# Fitting a minibinder to a TetR-type protein

The binder covers a largely helical surface of an HTH TetR-type domain-containing protein from Bacillaceae, where aromatic and aliphatic side chains lie beside several acidic ones. All structures and binding changes here come from computation, not measurement.

Target: MKPSTNRAIRAQKTRQLLLDTALEMFGKKGFDNVTIDEIAKKCGVSKGAFYTHFNSKYDVFAVKFKDIDQFYEGFPNKISACCSTKEKIIVAYQEQMTYLRDEIGLEFLRTVYSSALSETMTENHYLIDPERKIYKLIEAFLDEGLAKGEFKDVWQKDVLLLNLTRCMRATVFDWIIFQKKLDIVEEVTTLVTMLFEGIGISHTQEDIAK

Starting binder, 75 residues: SKKEVKKLKRTVREVMKFQGGKPQGFLILYFFLQFRVPREGITEEELKEVLREVAEEAGVDIEEVFRKAEEIEKQ

Here is the predicted structure of the unmutated complex.
């Protein structure tokens, strides 16, 4: 065995230990109440060792968002023959809201959203990264709907996509600032439904069939 | 575990409440959940059993939904 292989294995174990420890501490004490120094100390490593694996406390959260995005990779294209773009998007958002509420939690999402307001925010922030799998899926649904004539011929795709993704971001933001007083699944459903009704999408393909 | 299955059941009931218990809602949700539930330690058979239970509550023929899903996957 090569020494470089053993070093890579130890580095990966250290990275995983830091990740697991940080997420546990964030859940127990709250994100803002945990320092990198405390994480490193609990793992028996230096603060510098943390920075070898992560650029910030927020990078730890990136792993969890990437895991969430993987849920959308296997969605079958052929379901489009029997389900409208509206139906697919609404169910996708409802399912994601239940996951964010029940498995991810308010404190984590508060931290993600507060990082988006930071002066150090980058264009690759998770809330606006166009390479997110959910954004790619919504764009694919829009492409299919446009090709099938599901929408009025006055709406540009980039406008539709921005407003659809805004529905998700805005619903989570409101849930954070209203401190759990909102039914996040109901709120996203209402907002997306109103959007589709306001742009006339419900009448394009179905009006032809009637 | 029993705890994860109970949480899944609550999720399915909640989503289907907003979908009016329609077969298409179960179909779409089934495809989304297939990729989520393994990370939560839920088997495909446990997922199907949750969907059967909720569909029975809603008066939906879930076996027709599963048959449609199989047809989609074979195409």
């Amino acid at each position: 065995m090569k020494p470089s292989t053993n070093r890579a294995i130890r580095a990966q174990k250290t990275r995983q230990l830091l990740l697991d420890t940080a997420l546990e501490m964030f859940g127990k004490k709250g994100f803002d109440n945990v320092t990198i120094d405390e994480i490193a100390k609990k793992c028996g490593v230096s603060k510098g060792a943390f920075y070898t694996h992560f650029n910030s406390k927020y990078d730890v959260f990136a792993v969890k968002f990437k895991d969430i995005d993987q849920f959308y990779e296997g969605f079958p294209n052929k379901i489009s023959a029997c389900c409208s773009t509206k139906e697919k998007i609404i169910v996708a958002y409802q399912e994601q809201m239940t996951y964010l509420r029940d498995e991810i939690g308010l404190e984590f999402l508060r931290t993600v959203y507060s990082s988006a307001l930071s002066e150090t925010m980058t264009e690759n922030h998770y809330l606006i990264d166009p390479e997110r799998k959910i954004y790619k899926l919504i764009e694919a649904f829009l492409d299919e709907g446009l090709a099938k004539g599901e929408f009025k011929d006055v709406w540009q795709k980039d406008v539709l996509l921005l407003n659809l993704t805004r529905c998700m971001r805005a619903t989570v933001f409101d849930w954070i600032i209203f401190q759990k007083k909102l039914d996040i699944v109901e709120e996203v459903t209402t907002l997306v439904t109103m959007l589709f009704e306001g742009i006339g999408i419900s009448h394009t393909q179905e009006d032809i069939a009637k | 575990s029993k705890k994860e299955v109970k949480k899944l059941k609550r999720t399915v009931r909640e989503v289907m409440k907003f979908q009016g218990g329609k077969p298409q809602g179960f179909l779409i949700l089934y495809f989304f959940l297939q990729f989520r539930v393994p990370r939560e330690g839920i088997t495909e058979e446990e997922l199907k059993e949750v969907l059967r239970e909720v569909a029975e509550e809603a008066g939906v023929d879930i076996e027709e939904v599963f048959r449609k899903a199989e047809e989609i996957e074979k195409q």

Each mutant is compared with the parent, the best design so far. Edited residues always belong to the binder.

## Glu14 to Gln, Leu27 to Thr

True or false: these edits change predicted binding very little.

Result: False; it deteriorates. In helix 1, Gln14 trades a salt bridge with target Arg101 for hydrogen bonds to Arg101 and Asp183. In helix 2, the shorter, polar Thr27 loses leucine's packing against target Ile79. Either loss could matter.

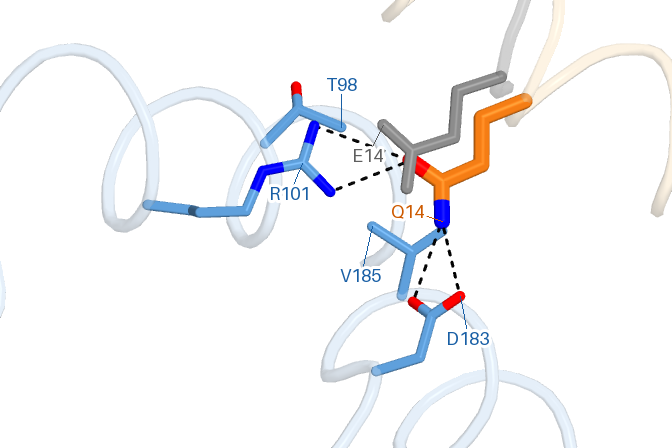
Glu14 to Gln, old side chain gray and new orange, with target Arg101, Asp183 and Val185 in blue. Each close-up shows one of several predicted models, with close polar atoms joined by dashes; only those that persist from model to model count as bonds in the text.

## Lys7 to Gln, Leu27 to Met

Is this mutant predicted to bind worse than the parent?

Result: Yes, far worse. In helix 1, neutral Gln7 gives up the salt bridge to target Glu103 and hydrogen-bonds to Asp102. Met27 shifts from target Ile79 to Cys82. The new contacts seem poor substitutes.

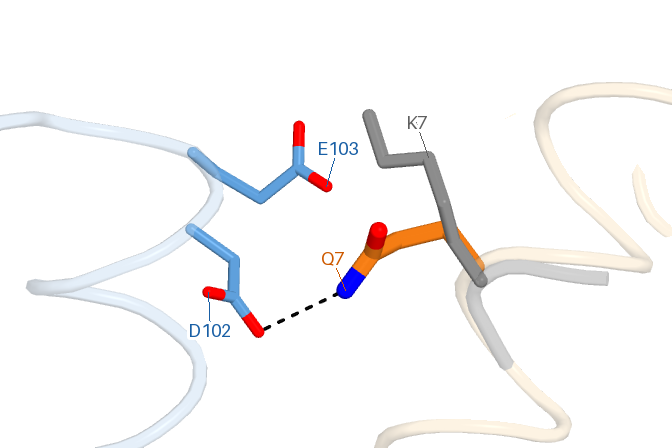
Lys7 to Gln, with target Asp102 and Glu103.

## Glu14 to Leu, Leu29 to Trp

Does predicted binding go down?

Result: Yes, steeply, and no reliable complex emerges. Leucine cannot pair with target Arg101 as Glu14 does. Tryptophan may be too bulky where Leu29, in helix 2, meets target Val91 and Glu95.

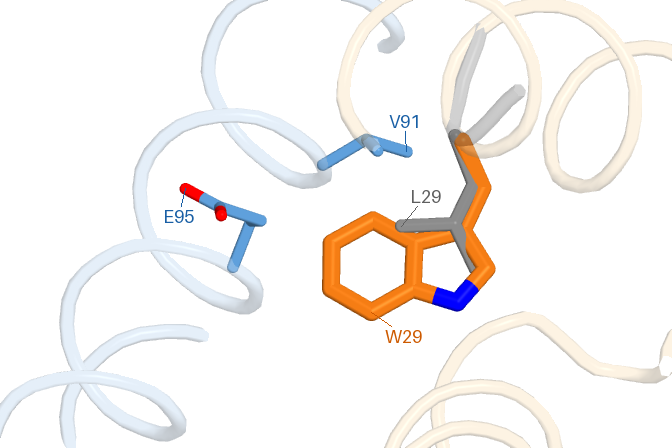
Leu29 to Trp, with target Val91 and Glu95.

## Gln24 to Phe, Leu27 to Met

Is the predicted effect on affinity positive, negative or null?

Result: Strongly negative. In the parent, these helix 2 residues rest on target Cys83 and Ile79, respectively. The mutant's placement is too uncertain to explain the loss.

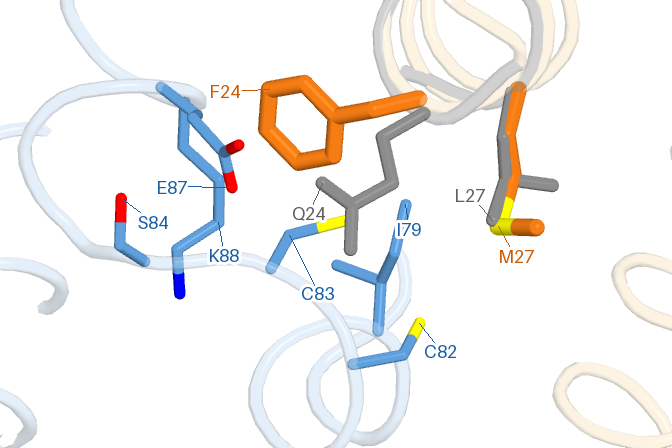
Gln24 to Phe and Leu27 to Met, overlaid on the parent's pose, with target Ile79 and Cys83.

## Phe18 to Met, Gln24 to Arg

Where does this mutant land in predicted binding?

Result: On par with the parent, which stays. Phe18, in helix 1, covers target Val185, Glu186 and Thr189; methionine keeps only Glu186. Arg24 leaves target Cys83 for a salt bridge with Glu87 and a hydrogen bond to the Ala209 backbone. Gains may offset losses.

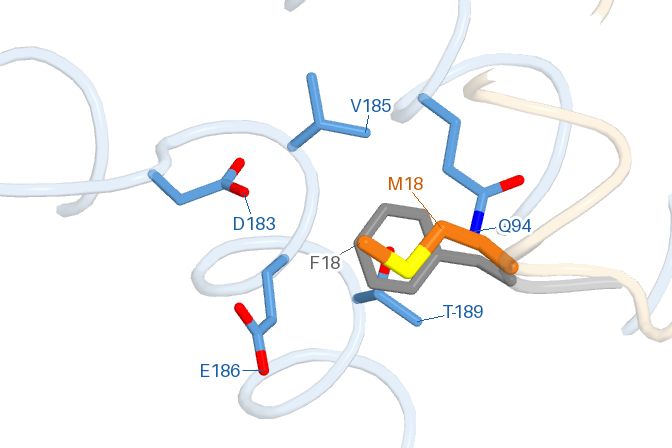
Phe18 to Met, with target Val185, Glu186 and Thr189.

## Phe18 to Val, Arg39 to Tyr

True or false: predicted binding hardly moves.

Result: False; it weakens. The smaller Val18 no longer reaches target Glu186. Tyr39, in helix 2, lies against target Gln70 and Phe71 but forfeits arginine's salt bridge and backbone hydrogen bond with Asp67.

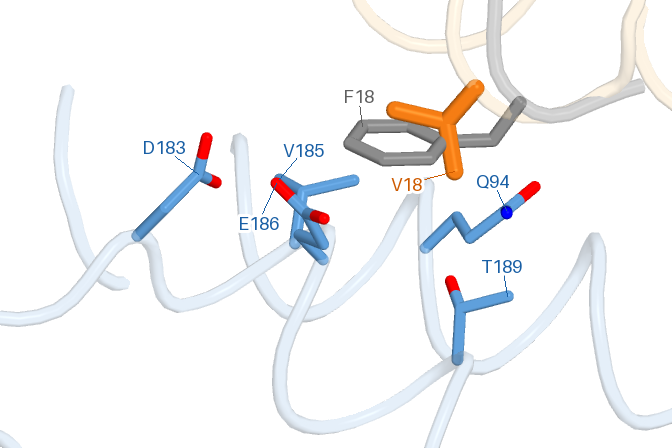
Phe18 to Val, with target Val185, Glu186 and Thr189.

## Glu14 to Ile, Phe35 to Tyr

Is this mutant a weaker predicted binder than the parent?

Result: Yes. Ile14 touches target Thr98 and Val185 but has no charge for Arg101. In helix 2, Tyr35 hydrogen-bonds to the target's Gly74 backbone and moves from Phe71 toward Phe75 and Pro76. Binder Ile72 also loses target Pro76 and Ile79, so the added hydroxyl may come at a cost.

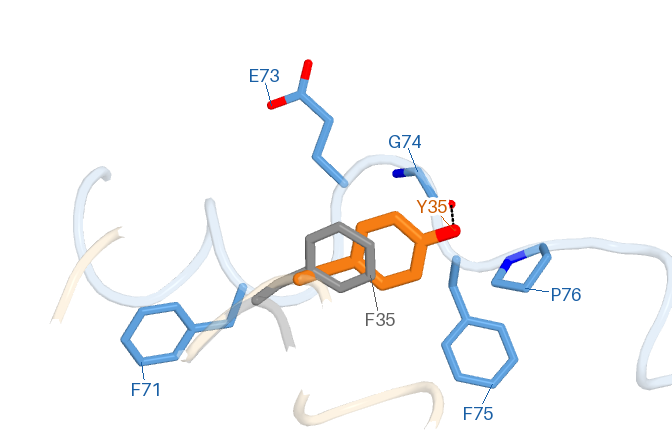
Phe35 to Tyr, with target Phe71, Gly74, Phe75 and Pro76.

## Arg10 to Tyr, Phe31 to Ile

Does binding fall in the prediction?

Result: Yes, sharply. Arg10, in helix 1, has no stable partner, and tyrosine only grazes target Arg101 and Asp102. In helix 2, Ile31 keeps target Phe75 and Ile79 but loses Pro76, perhaps because it lacks the ring's broad face.

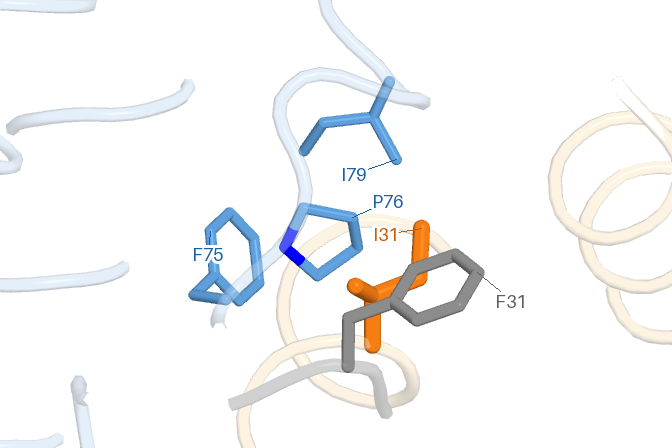
Phe31 to Ile, with target Phe75, Pro76 and Ile79.

## Lys17 to Arg, Arg36 to Lys

Is the computed effect positive, negative or null?

Result: Strongly negative. Arg17 gives helix 1 a new salt bridge to target Asp183. Lys36, in helix 2, keeps target Glu95 and Phe71 but loses the Thr98 hydrogen bond and Tyr99 packing. Arginine's flat, branched tip may offer more here than charge alone.

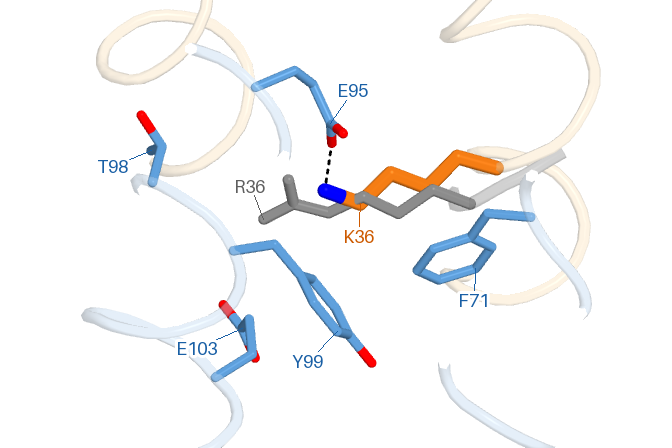
Arg36 to Lys, with target Phe71, Glu95, Thr98 and Tyr99.

## Phe18 to Met, Arg36 to Leu

Where does predicted binding stand against the parent's?

Result: Far below it, with no dependable docking. Leucine can neither pair with target Glu95 nor hydrogen-bond to Thr98. Met18 was tolerated alongside Arg24, so suspicion falls on Leu36, without proof.

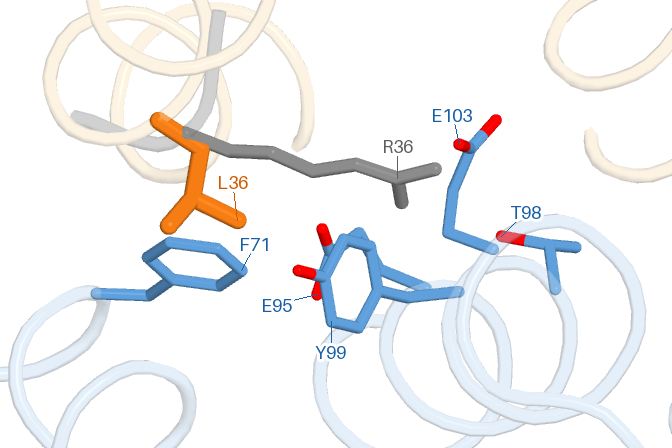
Arg36 to Leu, overlaid on the parent's pose, with target Glu95, Thr98 and Tyr99.

## Gln19 to Lys, Phe32 to Arg

True or false: these edits leave predicted binding about the same.

Result: False; it deteriorates greatly, and the binder's position becomes uncertain. Gln19, in helix 1, ordinarily hydrogen-bonds to target Gln94. Phe32, in helix 2, nestles among target Tyr72, Phe75, Ala92 and Leu137, where burying a charge is probably costly.

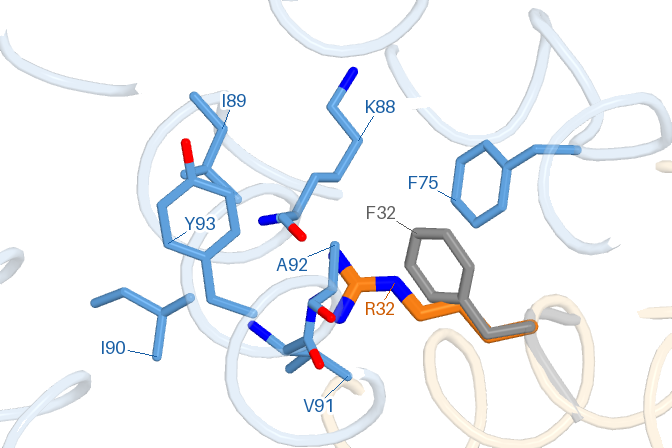
Phe32 to Arg, overlaid on the parent's pose, with target Phe75, Val91 and Ala92.

## Arg10 to Leu, Leu33 to Ile

Should we expect worse binding than the parent's?

Result: Yes, much worse is predicted, with no convincing complex. Arg10 has no lasting target contact, and Leu33, in helix 2, only brushes target Glu95. The contacts do not explain this.

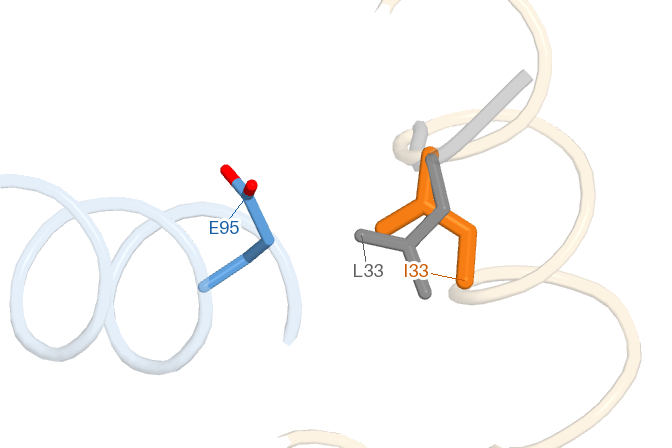
Leu33 to Ile, with target Glu95.

## Lys7 to His, Arg39 to His

Does modelled binding decline?

Result: Yes. His7 replaces the salt bridge to target Glu103 with a hydrogen bond, while His39 keeps target Phe71 but loses Asp67. Shorter and mostly neutral, histidine probably serves these acidic partners less well.

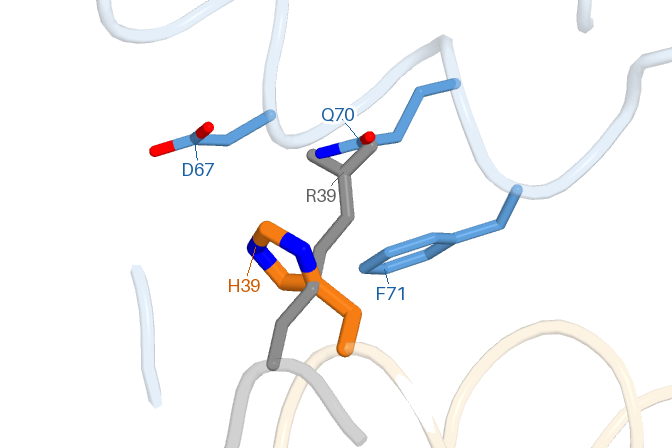
Arg39 to His, with target Asp67, Gln70 and Phe71.

## Glu4 to Gln, Gln19 to Asn

Is the predicted effect positive, negative or null?

Result: Positive, and this mutant becomes the parent. Gln4, in helix 1, removes a negative charge near target Glu103. The shorter Asn19 leaves target Val91 but still hydrogen-bonds to Gln94. Reduced repulsion is a plausible reason, though neither edit is tested alone.

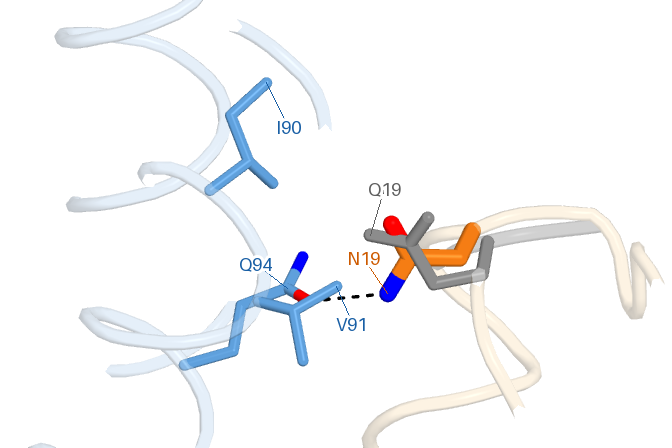
Gln19 to Asn, with target Ile90, Val91 and Gln94.

## Gln24 to Lys, Leu27 to Tyr

Where does this mutant land relative to the new parent?

Result: Far below it in predicted binding. Lys24 adds a salt bridge to target Glu87 and a hydrogen bond to the Cys82 backbone. Tyr27 abandons target Ile79 for Cys83, while binder Ile28 loses target Phe75 and binder Phe32 loses target Tyr72. Disturbed packing may outweigh the polar gains.

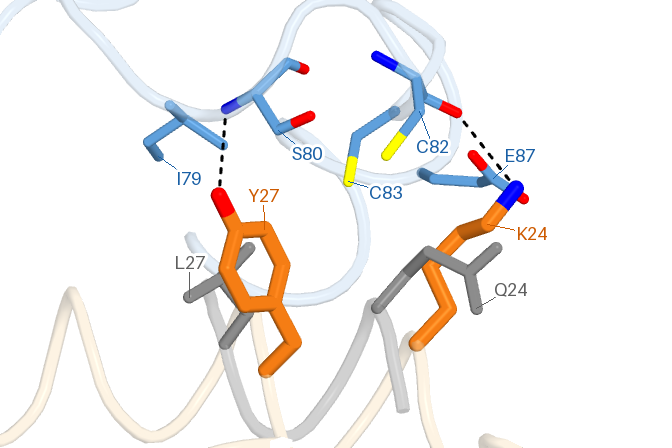
Gln24 to Lys and Leu27 to Tyr, with target Ile79, Cys82, Cys83 and Glu87.

## Ile28 to Met, Leu33 to Phe

True or false: computed binding changes very little.

Result: False; it drops steeply. In helix 2, Met28 retains most of isoleucine's partners but exchanges target Phe75 for Ile79. Phe33 settles on target Glu95, which binder Leu29 loses. These modest shifts hardly explain so large a drop.

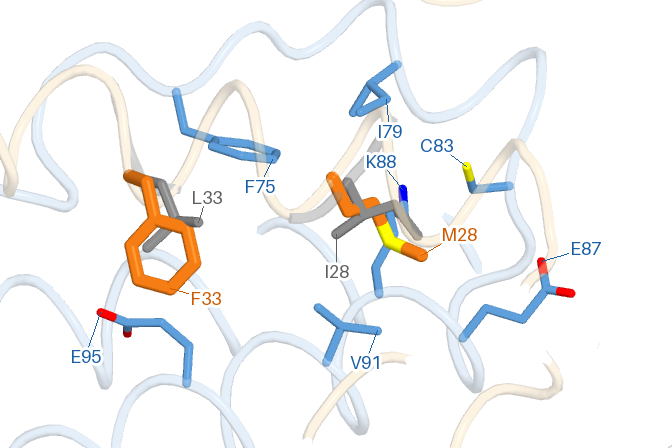
Ile28 to Met and Leu33 to Phe, with target Phe75, Ile79 and Glu95.

## Phe18 to Arg, Arg36 to Lys

Is predicted binding worse than the parent's?

Result: Yes, far worse. Arg18 replaces a ring with salt bridges to target Asp183 and Glu186. Lys36 keeps target Glu95 and Tyr99 but again misses Thr98. Both Lys36 mutants fare badly despite added salt bridges, which suggests a preference for arginine at 36.

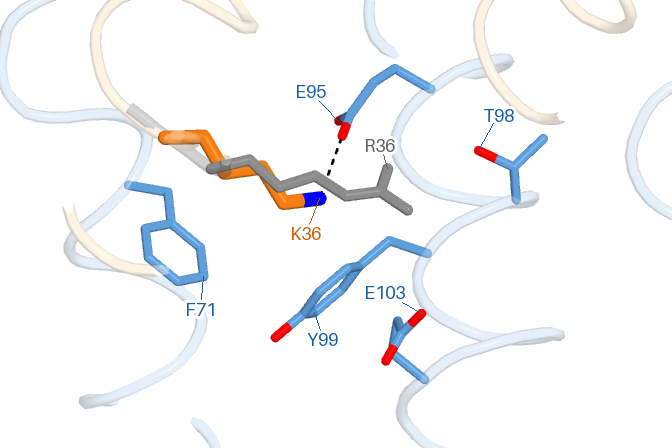
Arg36 to Lys, with target Glu95, Thr98 and Tyr99.

## Gly25 to Ala, Ala58 to Glu

Does predicted binding go down?

Result: No, it rises, and both edits are kept. Ala25, like the glycine, only skims target Val91, and Glu58, in helix 3, has no persistent target contact. Binder Phe32 gains contact with target Glu95. Alanine may steady helix 2, but the contacts leave the gain largely unexplained.

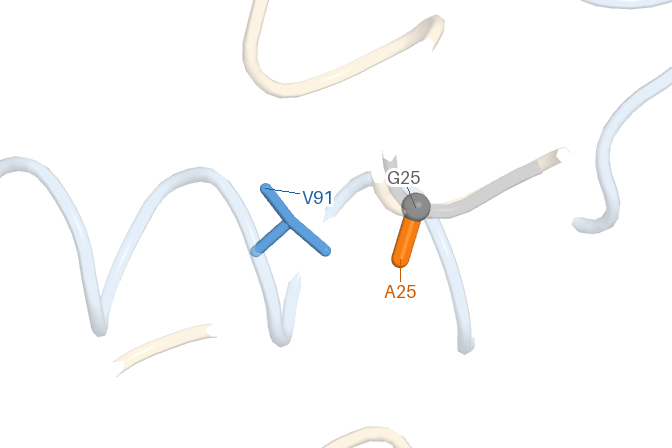
Gly25 to Ala, with target Val91.

## What the target asks of a binder

The best design carries Glu4 to Gln, Gln19 to Asn, Gly25 to Ala and Ala58 to Glu. It is predicted to bind far better than the start, with a confidently modelled interface.

Final binder: SKKQVKKLKRTVREVMKFNGGKPQAFLILYFFLQFRVPREGITEEELKEVLREVAEEEGVDIEEVFRKAEEIEKQ

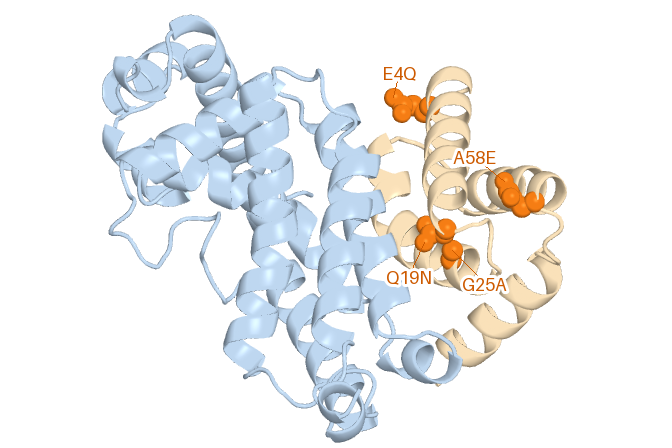
The final complex, target pale blue and binder pale orange, with changed side chains as orange spheres.

Because edits come in pairs, each position's lesson is an inference. The predictions favor a hydrophobic face on binder helix 2: Leu27, Ile28 and Leu29 against target Ile79, Phe75 and Val91, and phenylalanines at 31, 32 and 35 over the patch around target Phe71, Tyr72, Phe75 and Pro76.

Around that face, they favor binder Arg36 for target Glu95 and Thr98, Lys7 for Glu103, Glu14 for Arg101, and Asn19 for Gln94. Binder position 18 suits a large nonpolar side chain near target Val185 and Glu186. Arg39 is worth keeping on target Phe71, although its Asp67 salt bridge is absent from the final model. A neutral residue at 4 and alanine at 25 accompany the gains.

The predictions disfavor burying charge at 32, reshaping the hydrophobic face, replacing Arg36, and counting on extra salt bridges to make up for lost packing.